# Mutations in a minibinder against a DUF4258 domain-containing protein

The target was a DUF4258 domain-containing protein from unclassified Betaproteobacteria.

Target sequence: MEVAAMATYFTEHARARMQQRGISAAAIDMLLSYGRTSHDHHGGEIVFFDKAARERLAKQDPAAARLARTYAVLGSDGMVVTVGHRYRRIRH

Starting binder sequence: MSAFIYIVIYDDENKKDILSVFFNFPYDPDDYDFDEEFVKDLAEILEEIFPDYDVIVVFDVMEEQ

Predicted complex (target, then binder):
């Protein structure tokens, strides 16, 4: 059930970006389950891990820690339109 | 063809968006080619302006079919 539902709510564009950027459906499921959603006033939405979530992921295991920079952008119909990895500045 | 930029300035301490904006615009890759350096430069500028906040900048090109 979960696999079929995941396949039906990614746009063709989102699936292409998942392949290009090495982002699994499971990673997006984690993001949608535990991420924070931000809303633009004109209907755009983006889901990302906040600092607390990234810290929890870092404590779990290396695979979970690698999710920390993943984001997903949702369309007005609730489908995932694109996915990627956010930029992270290296300090020092 | 179109592209978008999504910018979020997020206050982790108070769990609130300071800014959340989505820009969608006509885009012709033959005229201009955004890359990862553009996103990096914009994010770094915004991080300097908002040093106590979490800054998200994303850009993607959308095909219209």
């Amino acid at each position: 059930m979960e696999v079929a539902a995941m396949a039906t709510y990614f746009t063709e564009h989102a699936r292409a970006r998942m392949q290009q950027r090495g982002i699994s459906a499971a990673a997006i499921d984690m993001l949608l389950s535990y991420g924070r959603t931000s809303h633009d006033h004109h209907g755009g939405e983006i889901v990302f891990f906040d600092k607390a979530a990234r810290e929890r992921l870092a404590k779990q295991d290396p695979a979970a820690a690698r999710l920390a920079r993943t984001y997903a952008v949702l369309g007005s119909d609730g489908m995932v339109v694109t996915v990627g990895h956010r930029y992270r500045r290296i300090r020092h | 063809m179109s592209a978008f930029i999504y910018i979020v300035i997020y206050d982790d301490e108070n769990k609130k968006d300071i800014l959340s904006v989505f820009f969608n615009f006509p885009y012709d890759p033959d005229d201009y080619d955004f890359d990862e350096e553009f996103v990096k430069d914009l994010a770094e500028i915004l991080e300097e302006i908002f040093p106590d906040y979490d800054v998200i900048v994303v850009f993607d090109v959308m095909e219209e079919q």

All structures and binding outcomes described here were computed rather than measured.

## Ile56 to Asp

Mutating Ile56 to Asp in the binder's third strand gave a design that ranked far worse than the starting sequence, which remained the template. The isoleucine had rested against target Phe48 and Arg86, whereas the aspartate could not be placed reliably. Putting a charge against a hydrophobic ring was probably costly, even with an arginine nearby.

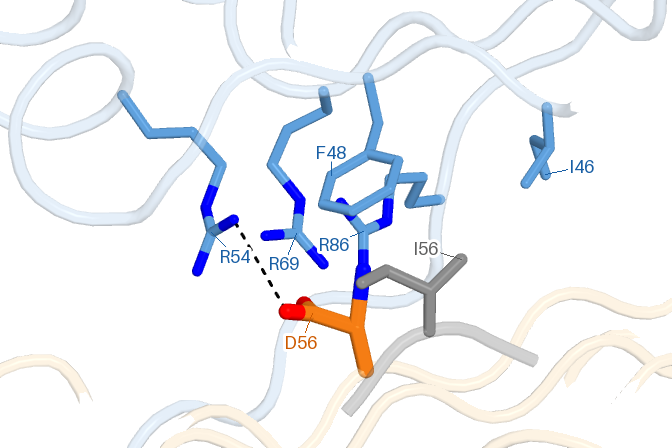
Binder Ile56 to Asp, with the old side chain in gray, the new one in orange and target residues, including Phe48 and Arg86, in blue. Each close-up shows one of several predicted models, with close polar atoms joined by dashes; the description keeps to bonds found in a majority of the models.

## Lys40 to Ile

Lys40 to Ile, in the binder's helix, was predicted to be harmless but offered no advantage and was not kept. Binder positions 40, 43 and 44 all lost contact with target Tyr87, while binder Glu36 gained it, perhaps compensating.

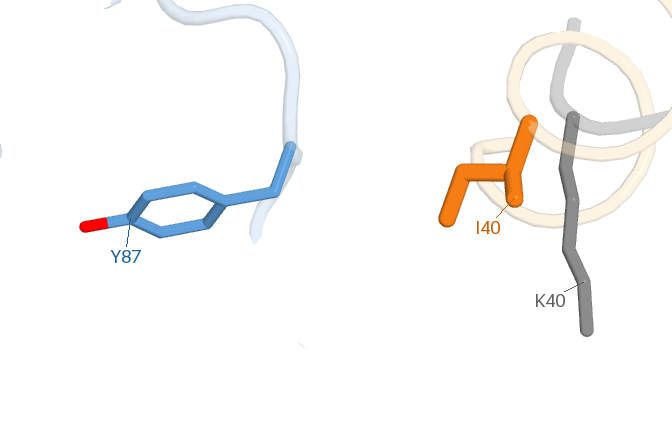
Binder Lys40 to Ile, shown with target Tyr87.

## Asp54 to Ile

The design with Asp54 to Ile in the third strand ranked worse than the template. The aspartate had formed salt bridges with target Arg54 and Arg86, which the uncharged isoleucine only grazed. The backbone hydrogen bond from binder Val55 to target Arg86 also disappeared, suggesting that charge pairing helped seat this end of the strand.

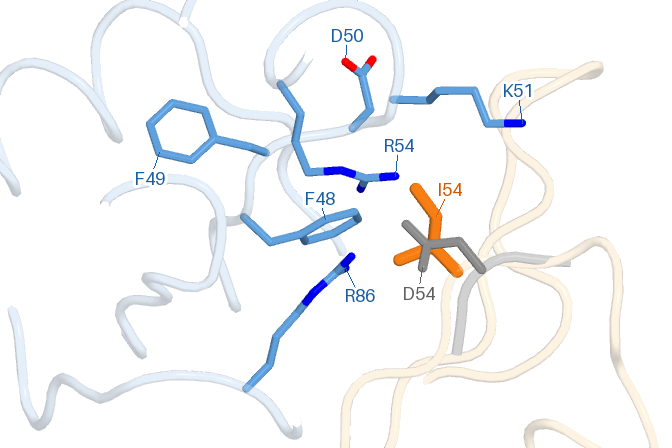
Binder Asp54 to Ile among target residues including Arg54 and Arg86.

## Phe4 to Met

Phe4 to Met, in the first strand, was predicted to stabilize the complex, and this design became the template. The phenylalanine had touched target Val73 and Thr82, and methionine kept only the Val73 contact. A flexible hydrophobic chain may have fitted more comfortably, but the contacts did not explain the gain.

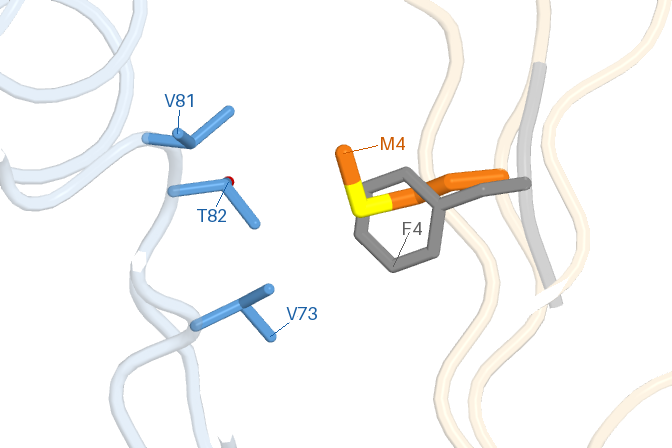
Binder Phe4 to Met with target Val73, Val81 and Thr82.

## Glu47 to Asn and Ile56 to Ala

Combining Glu47 to Asn with Ile56 to Ala was expected to give a weaker binder than the Met4 template. In the binder's helix, Asn47 still touched target Arg89 but could not keep the salt bridge. Binder Ala56 lost target Phe48 and scarcely reached Arg86. Either the missing charge or the missing bulk could have been responsible.

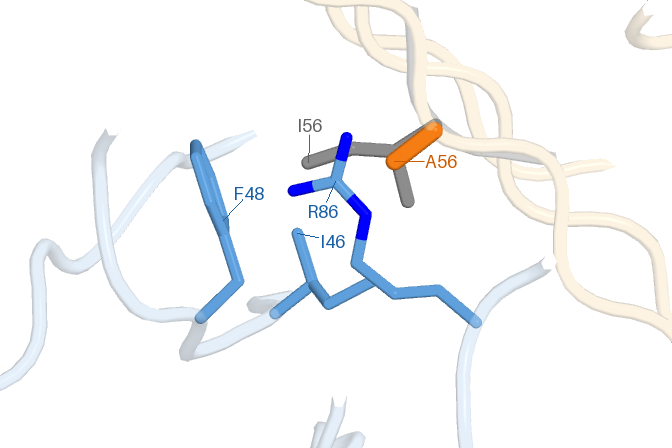
Binder Ile56 to Ala with target Ile46, Phe48 and Arg86.

## Tyr6 to Asn and Val21 to Thr

Tyr6 to Asn and Val21 to Thr were together predicted to be harmful. From the first strand, the tyrosine had lain against target Gly44, Glu45 and Ile46 and hydrogen-bonded to the backbone of Asp40 and Gly44. The smaller asparagine only brushed target Ile46 and Val73. Binder position 21 stayed marginal to target Asp40, making position 6 the likelier cause.

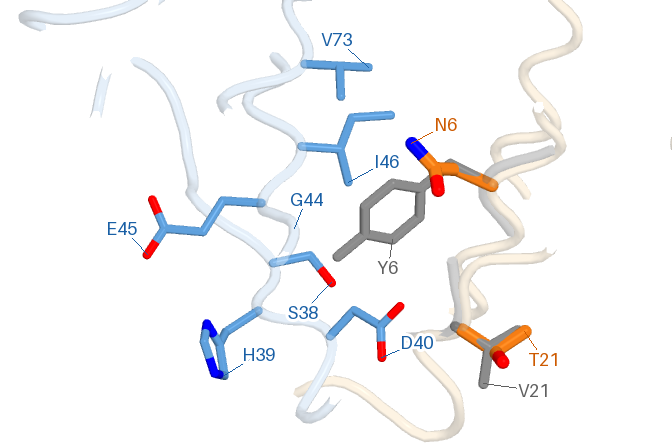
Binder Tyr6 to Asn and Val21 to Thr with target Asp40, Gly44, Glu45 and Ile46.

## Tyr10 to Leu, Asp12 to Glu, Glu44 to Met and Asp54 to Ala

A design carrying Tyr10 to Leu, Asp12 to Glu, Glu44 to Met and Asp54 to Ala ranked worse. Binder Leu10 and Met44 preserved packing but gave up hydrogen bonds to target Arg36 and Tyr87, respectively, while binder Glu12 still held target Lys51. The alanine lost the salt bridges to target Arg54 and Arg86, echoing the isoleucine at that position, although its share of the decline was not isolated.

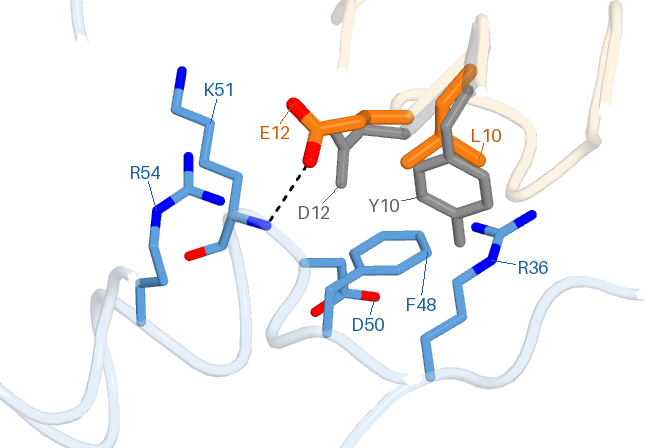
Binder Tyr10 to Leu and Asp12 to Glu with target Arg36, Phe48, Asp50 and Lys51.

## Tyr6 to Ala, Lys40 to Arg, Glu44 to Leu and Glu47 to Thr

Together, Tyr6 to Ala, Lys40 to Arg, Glu44 to Leu and Glu47 to Thr were predicted to destabilize the complex. Binder Ala6 made no lasting contact. In the binder's helix, Arg40 stayed against target Tyr87, but Leu44 lost the hydrogen bond to that tyrosine and Thr47 lost the salt bridge to target Arg89. Both regions may have contributed.

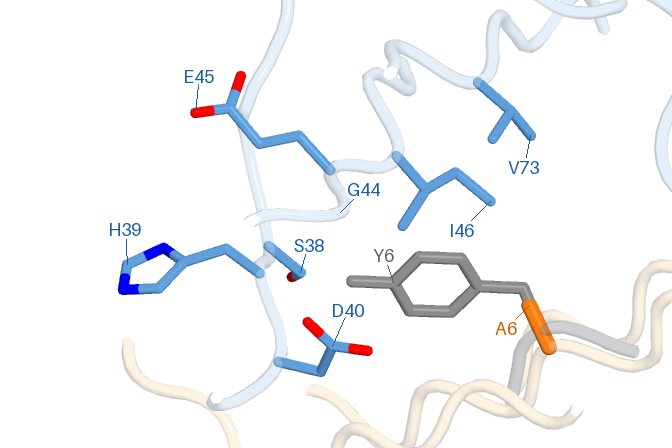
Binder Tyr6 to Ala with target Asp40, Gly44, Glu45 and Ile46.

## Tyr6 to Trp and Ser20 to Asn

With Tyr6 to Trp and Ser20 to Asn, the design was expected to be a weaker binder. The tryptophan spread across target His39, Asp40, Glu45, Ile46 and Val73 without the tyrosine's hydrogen bonds. Binder Asn20 bonded to the backbone of target His39, whereas the serine had bonded to target Ser38. The larger ring may have fitted poorly, but the two effects could not be separated.

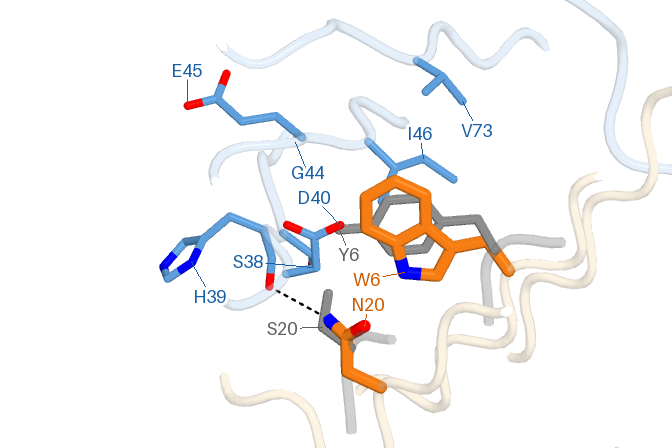
Binder Tyr6 to Trp and Ser20 to Asn with target Ser38, His39, Asp40 and Ile46.

## Tyr6 to Phe, Ala43 to Lys, Glu44 to Tyr and Met62 to Ser

The combination of Tyr6 to Phe, Ala43 to Lys, Glu44 to Tyr and Met62 to Ser ranked worse. Binder Phe6 retained the ring's packing without its hydrogen bonds. Binder Lys43 still touched target Tyr87 but approached the like-charged Arg86, and binder Tyr44 left target Tyr87 for Ile90. The short serine kept target His13 but lost Val81. No single cause could be assigned.

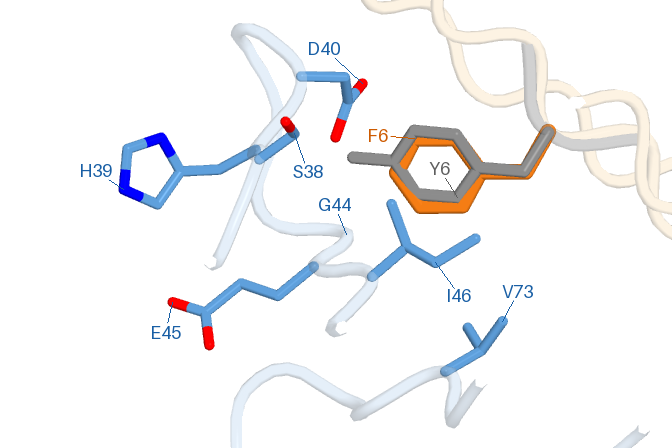
Binder Tyr6 to Phe with target Gly44, Glu45, Ile46 and Val73.

## Tyr6 to Gln and Met62 to Thr

Tyr6 to Gln with Met62 to Thr was predicted to be very harmful. Of the tyrosine's target partners, glutamine retained only Ile46, and threonine touched target His13 but no longer Val81. Exchanging large nonpolar surfaces for smaller polar side chains plausibly loosened the packing at both sites.

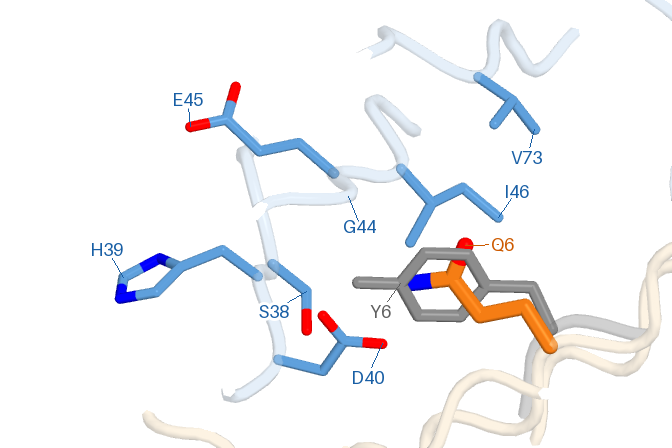
Binder Tyr6 to Gln with target Asp40, Gly44, Glu45 and Ile46.

## Tyr6 to Phe

On its own, Tyr6 to Phe ranked about the same as the Met4 template, which was retained. The hydrogen bonds to target Asp40 and Gly44 vanished, but the ring lay against target Gly44, Glu45, Ile46 and Val73. The hydroxyl therefore seemed dispensable, and the decline of the earlier Phe6 design probably involved its accompanying mutations.

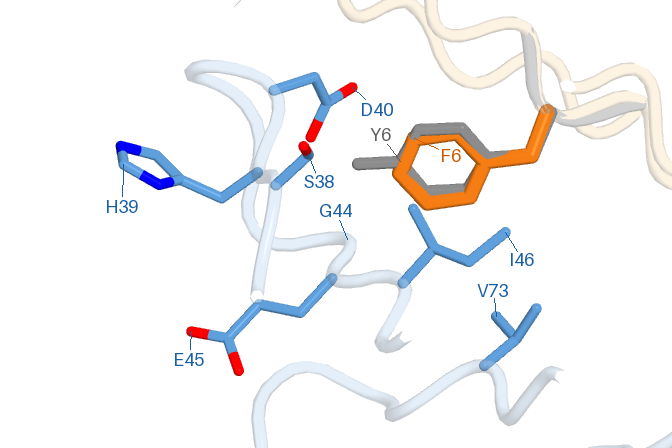
Binder Tyr6 to Phe with target Asp40, Gly44, Ile46 and Val73.

## Phe22 to Ile and Asp60 to Tyr

A far weaker binder was expected from Phe22 to Ile with Asp60 to Tyr. Isoleucine preserved the contact with target Asp40. Binder Asp60, however, had made salt bridges with target Arg17 and Arg21 and hydrogen bonds with His13 and Thr82, whereas tyrosine merely leaned on target Val81 and Thr82. Binder Val61 also lost its backbone hydrogen bond to target Arg17. Dismantling this polar network was the likeliest cause.

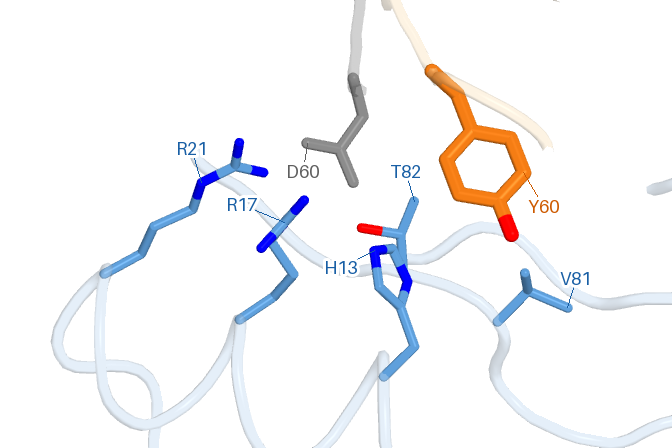
Binder Asp60 to Tyr with target His13, Arg17, Arg21 and Thr82.

## Phe22 to Lys and Met62 to Phe

Phe22 to Lys and Met62 to Phe were jointly predicted to be helpful, and both entered the template. In the second strand, binder Lys22 replaced packing against target Asp40 with a backbone hydrogen bond and brought a positive charge near that acid. Binder Phe62 kept target His13 and Val81 and added Thr82, as might suit a broader side chain. Either mutation could have supplied the gain.

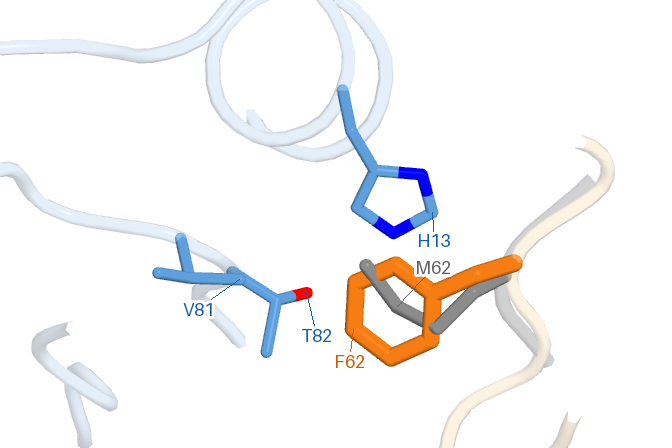
Binder Met62 to Phe with target His13, Val81 and Thr82.

## Val55 to Glu and Ile56 to Trp

Adding Val55 to Glu and Ile56 to Trp was predicted to destabilize the complex. Locally, contacts grew: the glutamate formed a salt bridge with target Arg86, and the tryptophan reached target Arg69 and Tyr71 as well as Phe48 and Arg86. Yet binder Tyr6 lost its hydrogen bonds to target Asp40 and Gly44, suggesting that the added bulk shifted the binder's sheet.

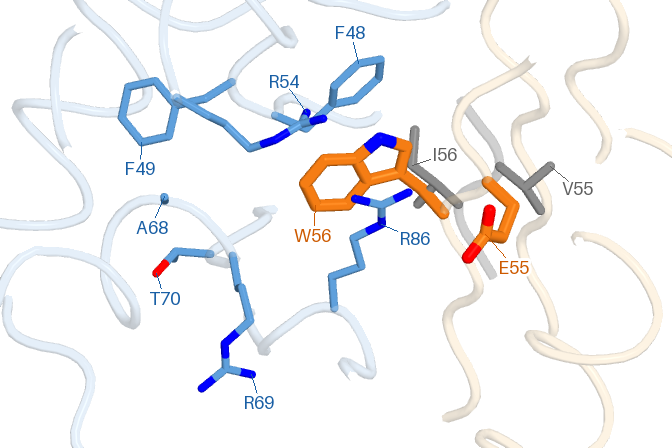
Binder Ile56 to Trp and Val55 to Glu with target Phe48, Arg69 and Arg86.

## Tyr6 to Phe, Tyr32 to Pro, Val39 to Ala and Glu44 to Asp

The design with Tyr6 to Phe, Tyr32 to Pro, Val39 to Ala and Glu44 to Asp ranked better and became the template. Binder Asp44 kept the hydrogen bond to target Tyr87 and took over from binder Glu47 in pairing with target Arg89. Binder Phe6 maintained the ring's packing, while Pro32 and Ala39 had no persistent target contact. The aspartate was a plausible contributor, though effects within the binder could not be excluded.

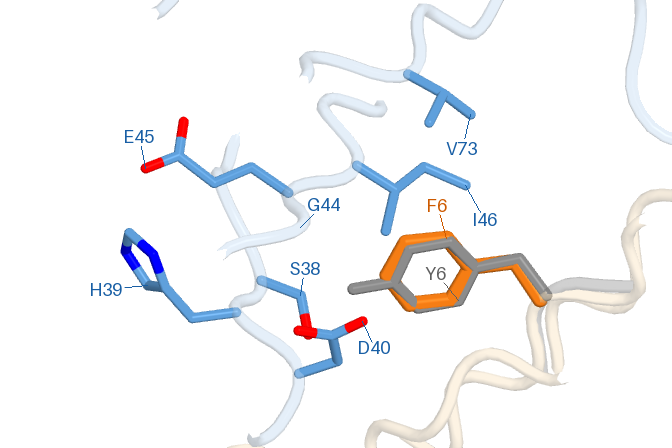
Binder Tyr6 to Phe with target Asp40, Gly44, Glu45, Ile46 and Val73.

## Val21 to Glu and Ala43 to Lys

Val21 to Glu with Ala43 to Lys was expected to give a stronger binder, and both were kept. Where alanine had only grazed target Tyr87, the longer lysine lay against it and hydrogen-bonded to its backbone. Binder Glu21 stayed peripheral, but new salt bridges joined binder Asp17 to target Arg36 and binder Lys22 to target Asp40. Lys43 had also appeared in a design that ranked worse, so any benefit may have depended on its neighbours.

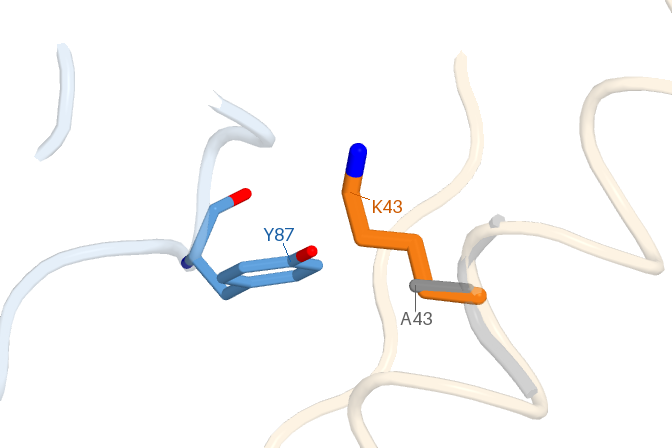
Binder Ala43 to Lys with target Tyr87.

## The final design and the target's preferences

The last design was the best overall and ranked far better than the start. It carried Phe4 to Met, Tyr6 to Phe, Val21 to Glu, Phe22 to Lys, Tyr32 to Pro, Val39 to Ala, Ala43 to Lys, Glu44 to Asp and Met62 to Phe.

Final binder sequence: MSAMIFIVIYDDENKKDILSEKFNFPYDPDDPDFDEEFAKDLKDILEEIFPDYDVIVVFDVFEEQ

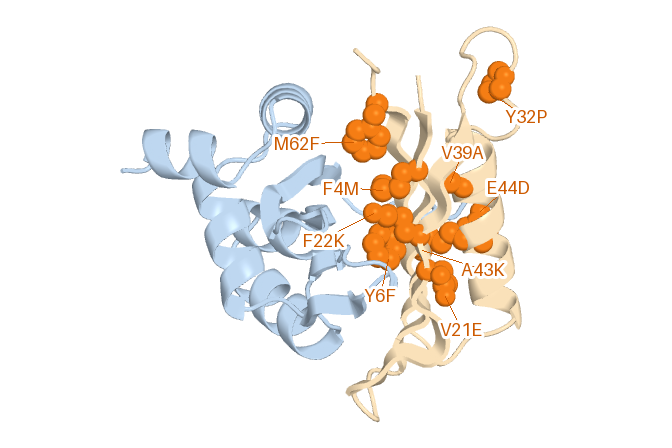
The final complex, with the target in pale blue, the binder in pale orange and side chains differing from the start as orange spheres.

The predictions favored a hydrophobic sheet face flanked by acids that paired with target arginines. Binder Asp54 met target Arg54 and Arg86, binder Asp60 met target Arg17 and Arg21, and every design that removed either acid ranked worse. On the sheet, the preferred binder side chains were isoleucine at 56 against target Phe48, phenylalanine or tyrosine at 6 against target Ile46, and methionine at 4 against target Val73.

With support only from combined mutations, the predictions also favored binder Phe62 against target His13 and Thr82, binder Lys22 beside target Asp40, and binder Lys43 and Asp44 at the target loop bearing Tyr87 and Arg89. Binder position 40 tolerated isoleucine.

The rankings argued against aspartate at binder position 56 and, less directly, against alanine or tryptophan there, small or polar nonaromatic residues or tryptophan at 6, and small polar residues at 62. Matching size and charge appeared to matter more than simply adding contacts.